The target is the mannose-specific IIA component of a PTS system from Eubacteriales: MYRVLLLSHGNLAGELLRTVEMVIGKQPEKEVTAFSLHPEQDMNEYFRAIDRFVAESEACGGCMVFTDIAGGSPFITSAKVYRERAGSVKMDIITGMNLPMVIEAVSNRAVNDLEAARSGALRDGIAGIHAFSSKIQDCCAG

The starting binder is a nanobody, numbered sequentially along its chain: QVQLVESGGGLVQAGGSLRLSCAASGSTFSSNWMGWYRQAPGKQRELVAAIVGDDSGFYADSVKGRFTLSRDNAKNTVYLQMNSLKPEDTAVYYCNVSGYRSYWGQGTQVTVSS

A model of the two together, with the target as the first chain:
């Protein structure tokens, strides 16, 4: 079963994981975890922590990484790990994480491979995003 | 207060070379990512190259082997040596420093004519 790593500036990833666990139950900490980027974080240490988690996922079907935003240190670090571990560990990176995409990815670890996990996470993460004013306009077409 | 000052952009013929510089002030950056993004008209900004510490760094596939990132810690400056330039490298190049916070330069235009 692939592992899941949530990355964010500050505590967002940790709070998101806590919320996922409120909805679907406690997850094994070694298989689904969150790393916070803190003020004054050394990026070498940050890289080594992420690289170790991804490298240890080789025996587990790989690693799905979620980051808060596109760009910034969580993304740059994950991209470097992805490049360095290509050919040895299956890995994917999804930016702009939200609760529905993480719930989908975590809930289906037992039945999905990483490609299916990516597709499902993107589908569910996007499907719930609506602008209320746009939906009101569509509803009143008569 | 962190400031990033970019220089070295310009117009060059295909196959030519340019060297971009980014001087940072206001903090020590040895524990931060330093590097370059670029944005071509109508496209999303993309990571080109980045380095932290004395690591070998990261390079996008489209530039690997042609671009070299280096840093001068005494001057708090990062350089992007761009060789064998192609028209596809035409973009605004942005210096970036990323740790907990991200800082961006104003951008420098690189134009590669065929």
């Amino acid at each position: 079963m692939y592992r899941v790593l949530l990355l964010s500036h500050g505590n967002l990833a940790g709070e998101l994981l806590r919320t996922v666990e409120m909805v679907i139950g406690k997850q094994p900490e070694k298989e689904v975890t969150a790393f916070s980027l803190h003020p004054e974080q050394d990026m070498n240490e940050y890289f080594r922590a992420i690289d170790r988690f991804v490298a240890e996922s080789e025996a587990c079907g790989g690693c799905m990484v979620f980051t808060d935003i596109a760009g910034g240190s969580p993304f740059i670090t994950s991209a470097k790990v992805y490049r360095e571990r290509a050919g040895s560990v299956k890995m994917d990176i999804i930016t702009g994480m939200n609760l529905p995409m993480v719930i989908e990815a975590v809930s289906n670890r037992a039945v999905n491979d990483l490609e299916a996990a990516r597709s499902g996470a993107l589908r569910d993460g996007i499907a719930g995003i609506h602008a209320f004013s746009s939906k009101i306009q569509d509803c009143c077409a008569g | 207060q962190v400031q990033l000052v970019e220089s070295g952009g310009g117009l060059v013929q295909a196959g030519g070379s340019l060297r971009l510089s980014c001087a940072a002030s206001g903090s020590t950056f040895s524990s931060n990512w330093m590097g370059w993004y670029r944005q071509a008209p109508g496209k999303q900004r993309e990571l080109v190259a980045a380095i932290v510490g004395d690591d070998s760094g990261f390079y996008a596939d489209s530039v690997k082997g042609r671009f070299t990132l280096s840093r001068d810690n005494a001057k708090n400056t990062v350089y992007l040596q761009m060789n064998s330039l192609k028209p596809e490298d035409t973009a605004v190049y942005y210096c970036n420093v990323s740790g907990y916070r991200s800082y961006w330069g104003q951008g420098t235009q690189v134009t590669v004519s065929s």

All structures and binding effects here are a model's predictions, not measurements.

Q: With the starting nanobody as the baseline, is its CDR1 variant S31F predicted to be the better binder?

A: No, it is predicted to be far worse. The binder's S31 rests against target D42 and forms a backbone-to-backbone hydrogen bond with target M43. With phenylalanine, no reliable complex emerges. A ring may be too bulky where the two backbones approach so closely.

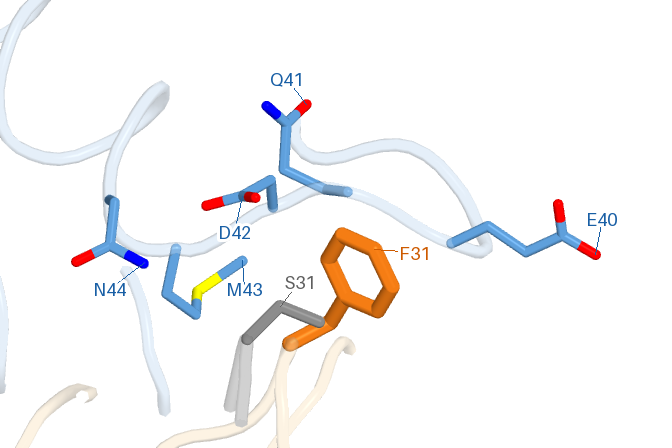
S31F laid onto the earlier pose near target D42 and M43, with the old side chain gray, the new one orange and target residues blue. Only one of the repeated predictions is pictured each time, with dashes for its possible hydrogen bonds; the description keeps to bonds found in a majority of the models.

Q: Does S98V, in CDR3, weaken the binder's hold on the target?

A: No, the predicted hold is about the same. A backbone hydrogen bond to target S73 gives way to valine packing against target S73 and I76, and the pose shifts. Binder W33 leaves target I76 and gains target N44 and F47, binder V52 bonds to target K80 through its backbone, and binder S31 loses its contacts. Gains and losses seem to cancel.

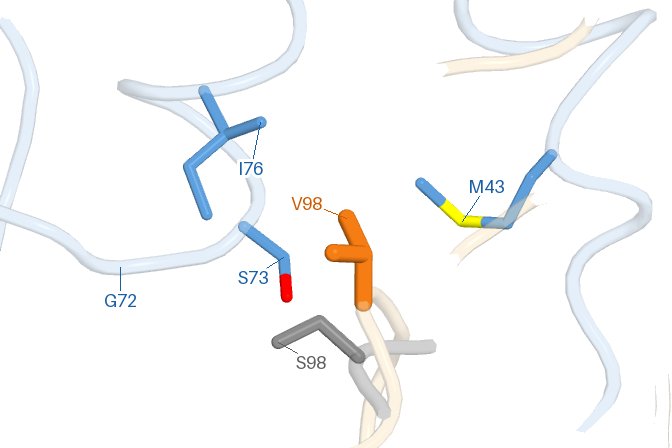
S98V beside target G72, S73 and I76.

Q: How does D55Q, in CDR2, look for binding?

A: Promising: predicted binding improves. The aspartate forms a salt bridge with target K80 but also lies near the negative target E84. Neutral glutamine instead hydrogen-bonds to target N44, while the backbone of binder S56 picks up K80. Shedding the repulsion and adding these bonds probably outweighs the lost salt bridge. D55Q joins the baseline.

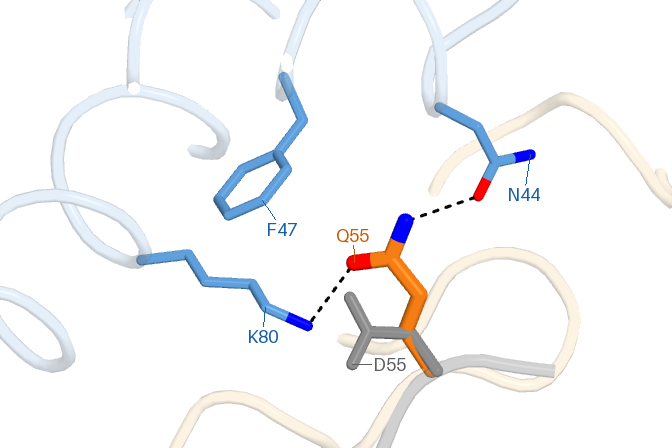
D55Q with target N44, F47 and K80.

Q: Is V52S, in CDR2, worth making?

A: Probably not; binding is predicted to fall sharply. Valine packs against target M43, whereas serine only grazes target K80. Binder W33 also loses M43. Binder S31 gives up target D42 and its backbone pairing with M43, though it touches M43 in new ways. The valine appears to support a greasy cluster around the methionine.

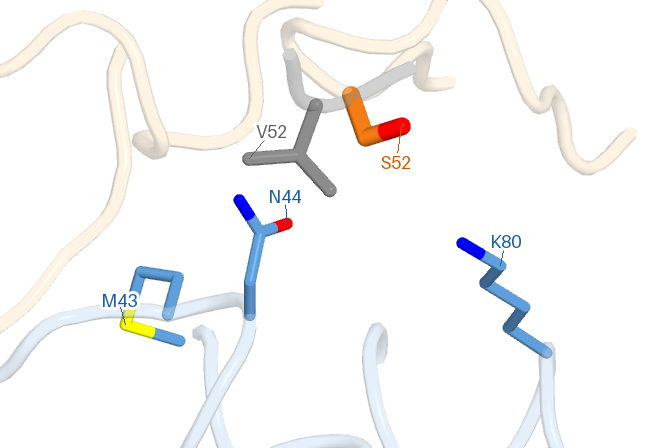
V52S with target M43, N44 and K80.

Q: If the CDR2 variant F58Q were built, would it beat the baseline?

A: Probably not; it is expected to fall far short. The binder's ring lies across A79, K80 and R83 on a target helix, and with glutamine the model finds no convincing pose. Lysine and arginine have long hydrocarbon stems, which a flat ring presumably covers better than a flexible amide does.

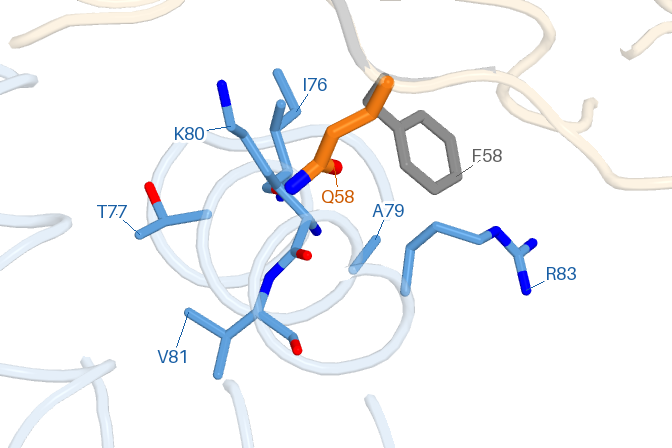
F58Q laid onto the earlier pose beside target A79, K80 and R83.

Q: Does G99Y, in CDR3, sacrifice binding strength?

A: Yes, a great deal of predicted strength is lost. Binder G99 hydrogen-bonds through its backbone to target S73, and the tyrosine variant cannot be placed with confidence. Glycine may suit this spot because space is tight or because the loop needs its unusual backbone freedom.

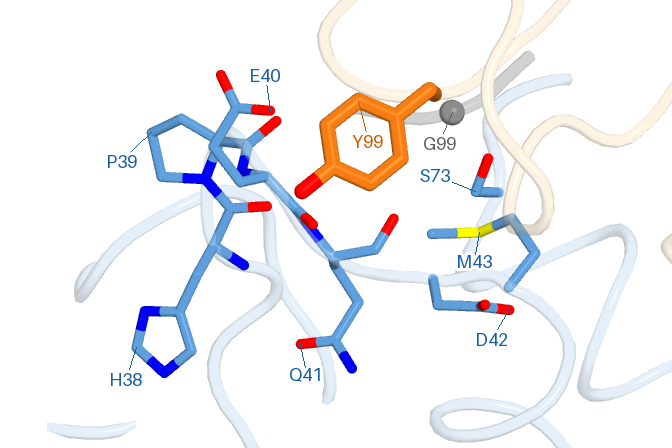
G99Y laid onto the earlier pose near target P39, M43 and S73.

Q: Is V52D predicted to be the better binder?

A: No, it is predicted to be far worse. Aspartate trades valine's packing on target M43 for a salt bridge with target K80. Binder W33 again loses M43, and binder S31 loses both target D42 and its backbone bond to M43. The charge pair seems poor compensation for disturbing this cluster.

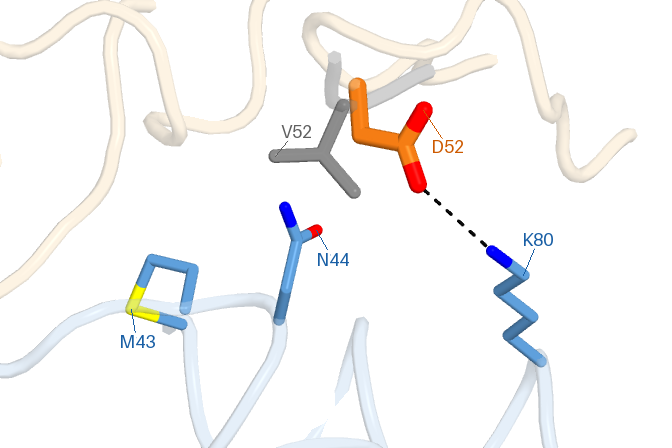
V52D with target M43, N44 and K80.

Q: Does G99N loosen the binder's grip?

A: Yes, the modelled grip is much weaker. Asparagine keeps the backbone bond to target S73, and the only contact lost is between the binder's framework residue L47 and target I76. That hardly explains so large a drop, though the result fits a need for glycine itself.

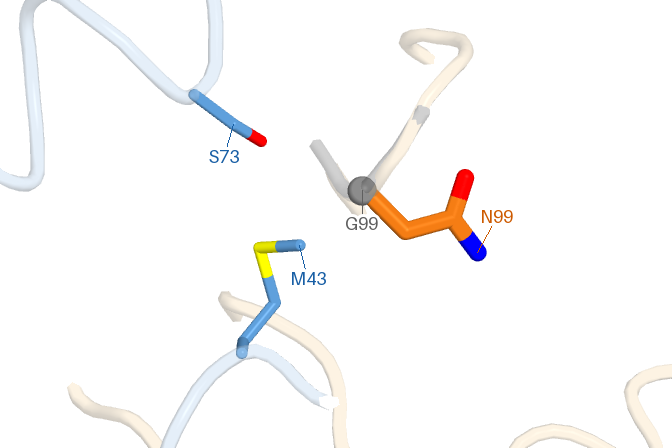
G99N beside target M43 and S73.

Q: What is the outlook for S56L, in CDR2?

A: Poor; predicted binding deteriorates. Binder S56 offers a backbone hydrogen bond to target K80. Leucine instead packs against target N44, F47 and K80, and binder G57 takes over the backbone bond. These contacts do not account for the decline, but they show that more packing need not be better.

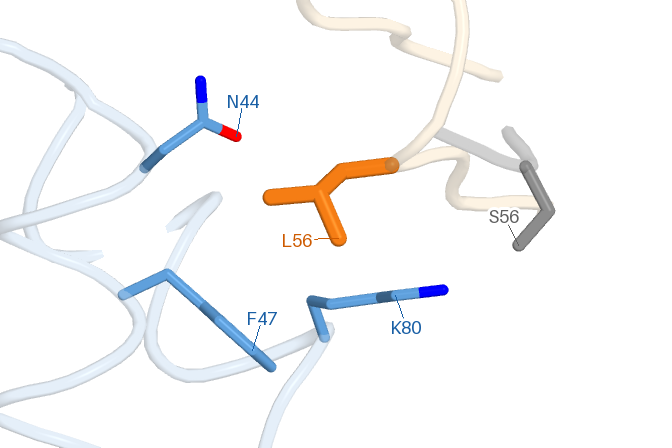
S56L, with the old binder laid onto the new pose, near target N44, F47 and K80.

Q: Would S102G, in CDR3, be worthwhile?

A: Probably not; a steep fall in binding is predicted. Binder S102 only brushes target G72, yet the glycine variant has no dependable pose. So faint a contact cannot easily explain this. Removing the side chain may leave the loop too flexible.

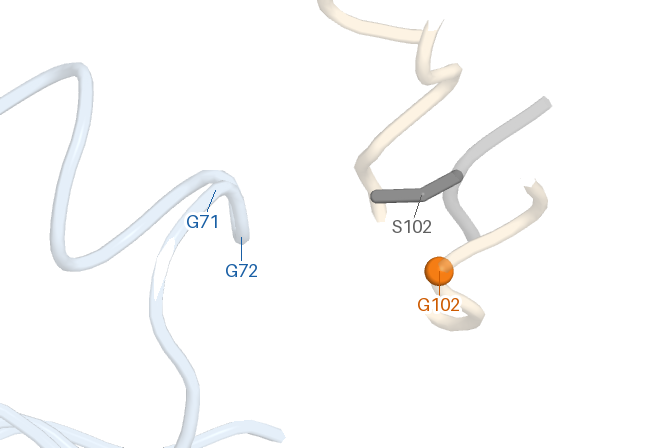
S102G near target G71 and G72.

Q: Would a V52Q variant outdo the baseline at binding?

A: Probably not; it is expected to fall short. Glutamine still packs on target M43 and adds hydrogen bonds to that residue's backbone and to target N44. However, binder W33 loses target M43 and S73, and binder S31 exchanges its backbone pairing with M43 for other contacts there. The retained packing may be why glutamine costs less than serine or aspartate, but all three disturb the same neighbours.

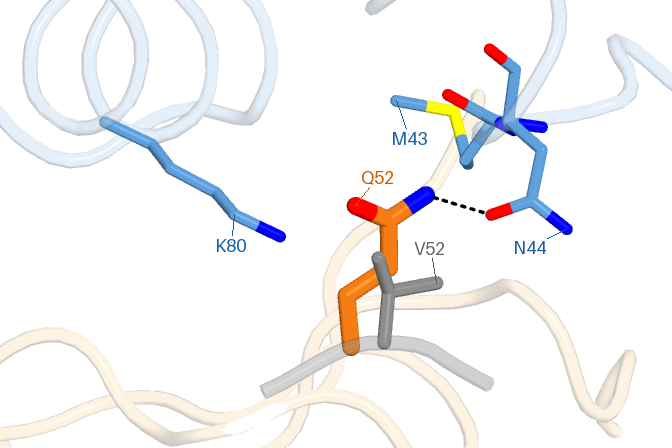
V52Q with target M43, N44 and K80.

Q: Does Y100F, in CDR3, give up any binding strength?

A: No, predicted strength is about the same. Both rings pack against target H9, L37, H38 and P39, and both residues bond to H9 through the backbone. The ring apparently does the work, with little help from the hydroxyl. The baseline keeps tyrosine.

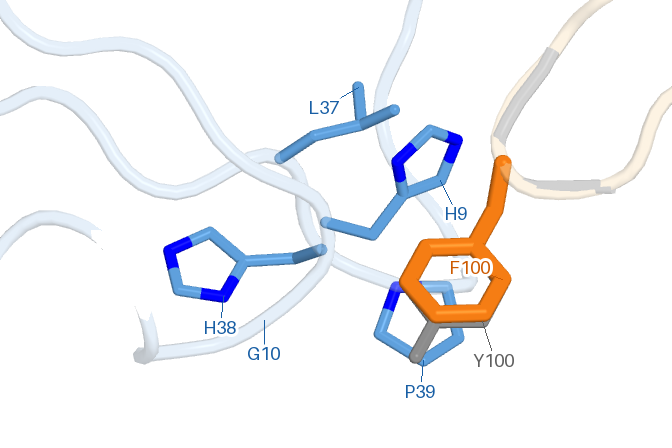
Y100F against target H9, L37, H38 and P39.

Q: Is S102E predicted to bind better than the baseline?

A: Yes, far better. Where serine only skims target G72, glutamate packs against target H9 and G72 and hydrogen-bonds to H9 and the backbone of target S73. Elsewhere, binder Y37 bonds to the G72 backbone, binder A50 meets target I76, and binder S98 switches from using its own backbone to bonding with that of S73. Glutamate's reach and its ability to accept hydrogen bonds probably suit this polar patch. S102E joins D55Q in the baseline.

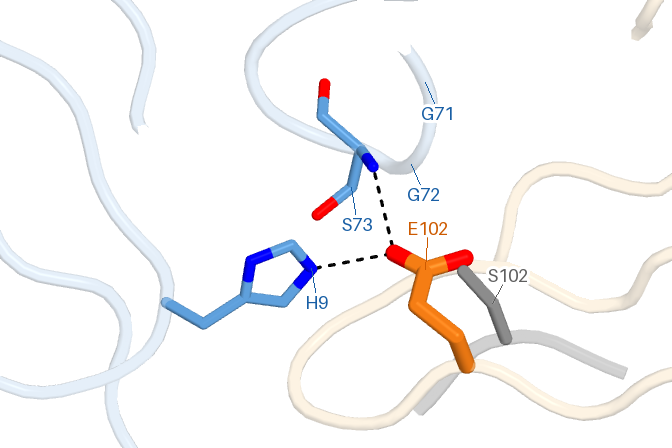
S102E with target H9, G71, G72 and S73.

Q: Does G99K reduce how well the binder holds on?

A: Yes, the predicted hold is greatly reduced. The baseline's glycine bonds to target S73, while lysine yields no trustworthy pose. Aromatic, amide and charged replacements have all fared badly here, which points to size or backbone shape more than to any one chemistry.

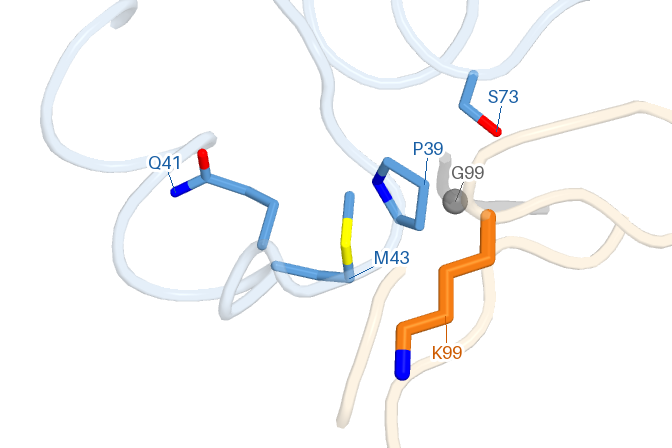
G99K near target P39, Q41, M43 and S73.

Q: How does S31T shape up for binding?

A: Unremarkable, with predicted binding essentially unchanged. Threonine preserves both the packing on target D42 and the backbone bond with target M43. There seems to be room for an extra methyl group, unlike a phenyl ring, but no benefit. Serine stays.

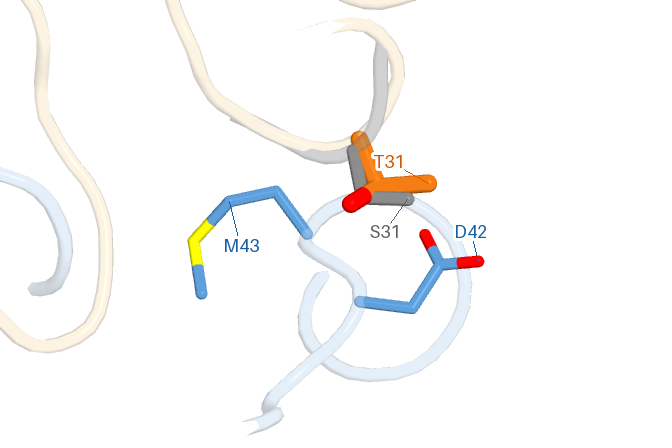
S31T beside target D42 and M43.

Q: Is there a case for S98G?

A: Probably not; binding is predicted to fall. Serine packs on target S73 and bonds to its backbone, whereas glycine makes only glancing contact with target M43 and S73. Binder W33 loses S73 and binder L47 loses target F75. Binder Y37 moves its bond from target G72 to G71, and binder E102 gains a bond to S73. Since valine was tolerated in an earlier baseline, filling this space may matter more than the hydroxyl does.

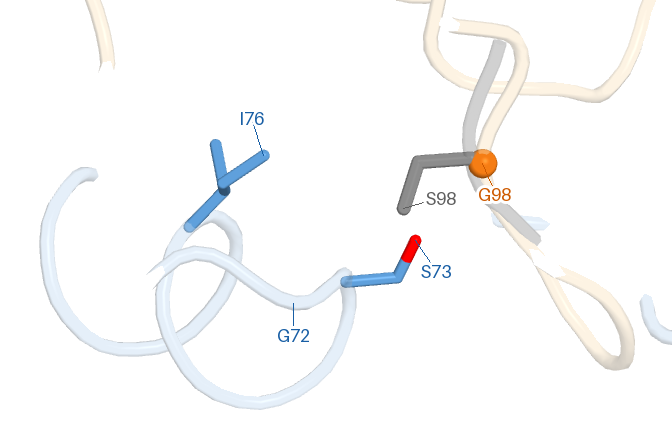
S98G near target G72, S73 and I76.

Q: If Y59F were built, with its replacement in CDR2, would it beat the baseline?

A: Probably not; the two are predicted to be about even. The binder residue hydrogen-bonds to target R83 through its backbone, which phenylalanine does equally well. Tyrosine is retained.

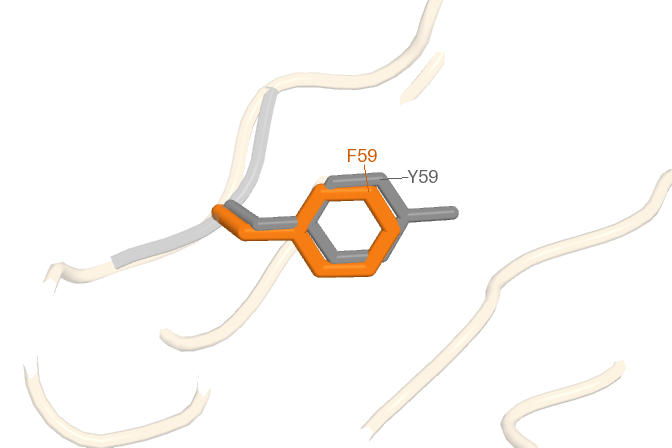
Y59F, with no target residue close enough to be drawn.

The best design overall is D55Q/S102E, predicted to bind far better than the starting nanobody and modelled with a confident interface: QVQLVESGGGLVQAGGSLRLSCAASGSTFSSNWMGWYRQAPGKQRELVAAIVGDQSGFYADSVKGRFTLSRDNAKNTVYLQMNSLKPEDTAVYYCNVSGYREYWGQGTQVTVSS

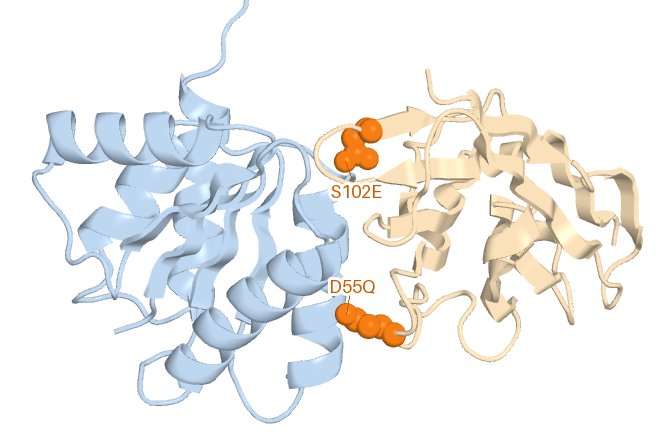
The final complex, with the target pale blue, the binder pale orange and the side chains that differ from the start as orange spheres.

For this target, the predictions favor a hydrophobic and aromatic centre. Binder W33 spans target M43, S73, I76, T77 and K80, apparently supported by valine at binder position 52, while binder L47 and A50 meet target I76. A ring at binder position 58 covers target A79, K80 and R83, and either tyrosine or phenylalanine at binder position 100 covers target L37, H38 and P39.

Around that centre, they favor well-placed polar groups: glutamate at binder position 102 for target H9 and the S73 backbone, and neutral glutamine at binder position 55 for target N44. Binder D61 pairs with target R83, although no variant tests it. Close to the target, the binder does best with serine or threonine at 31, a small side chain at 98 and glycine at 99.

The binder changes they disfavor are a bulky ring at 31, polar replacements at 52 or 58, leucine at 56, glycine at 98 or 102, and any added side chain at 99. An acid paired with target K80 does worse than the neutral alternative at both 52 and 55, so a salt bridge is worth judging by what it disturbs nearby.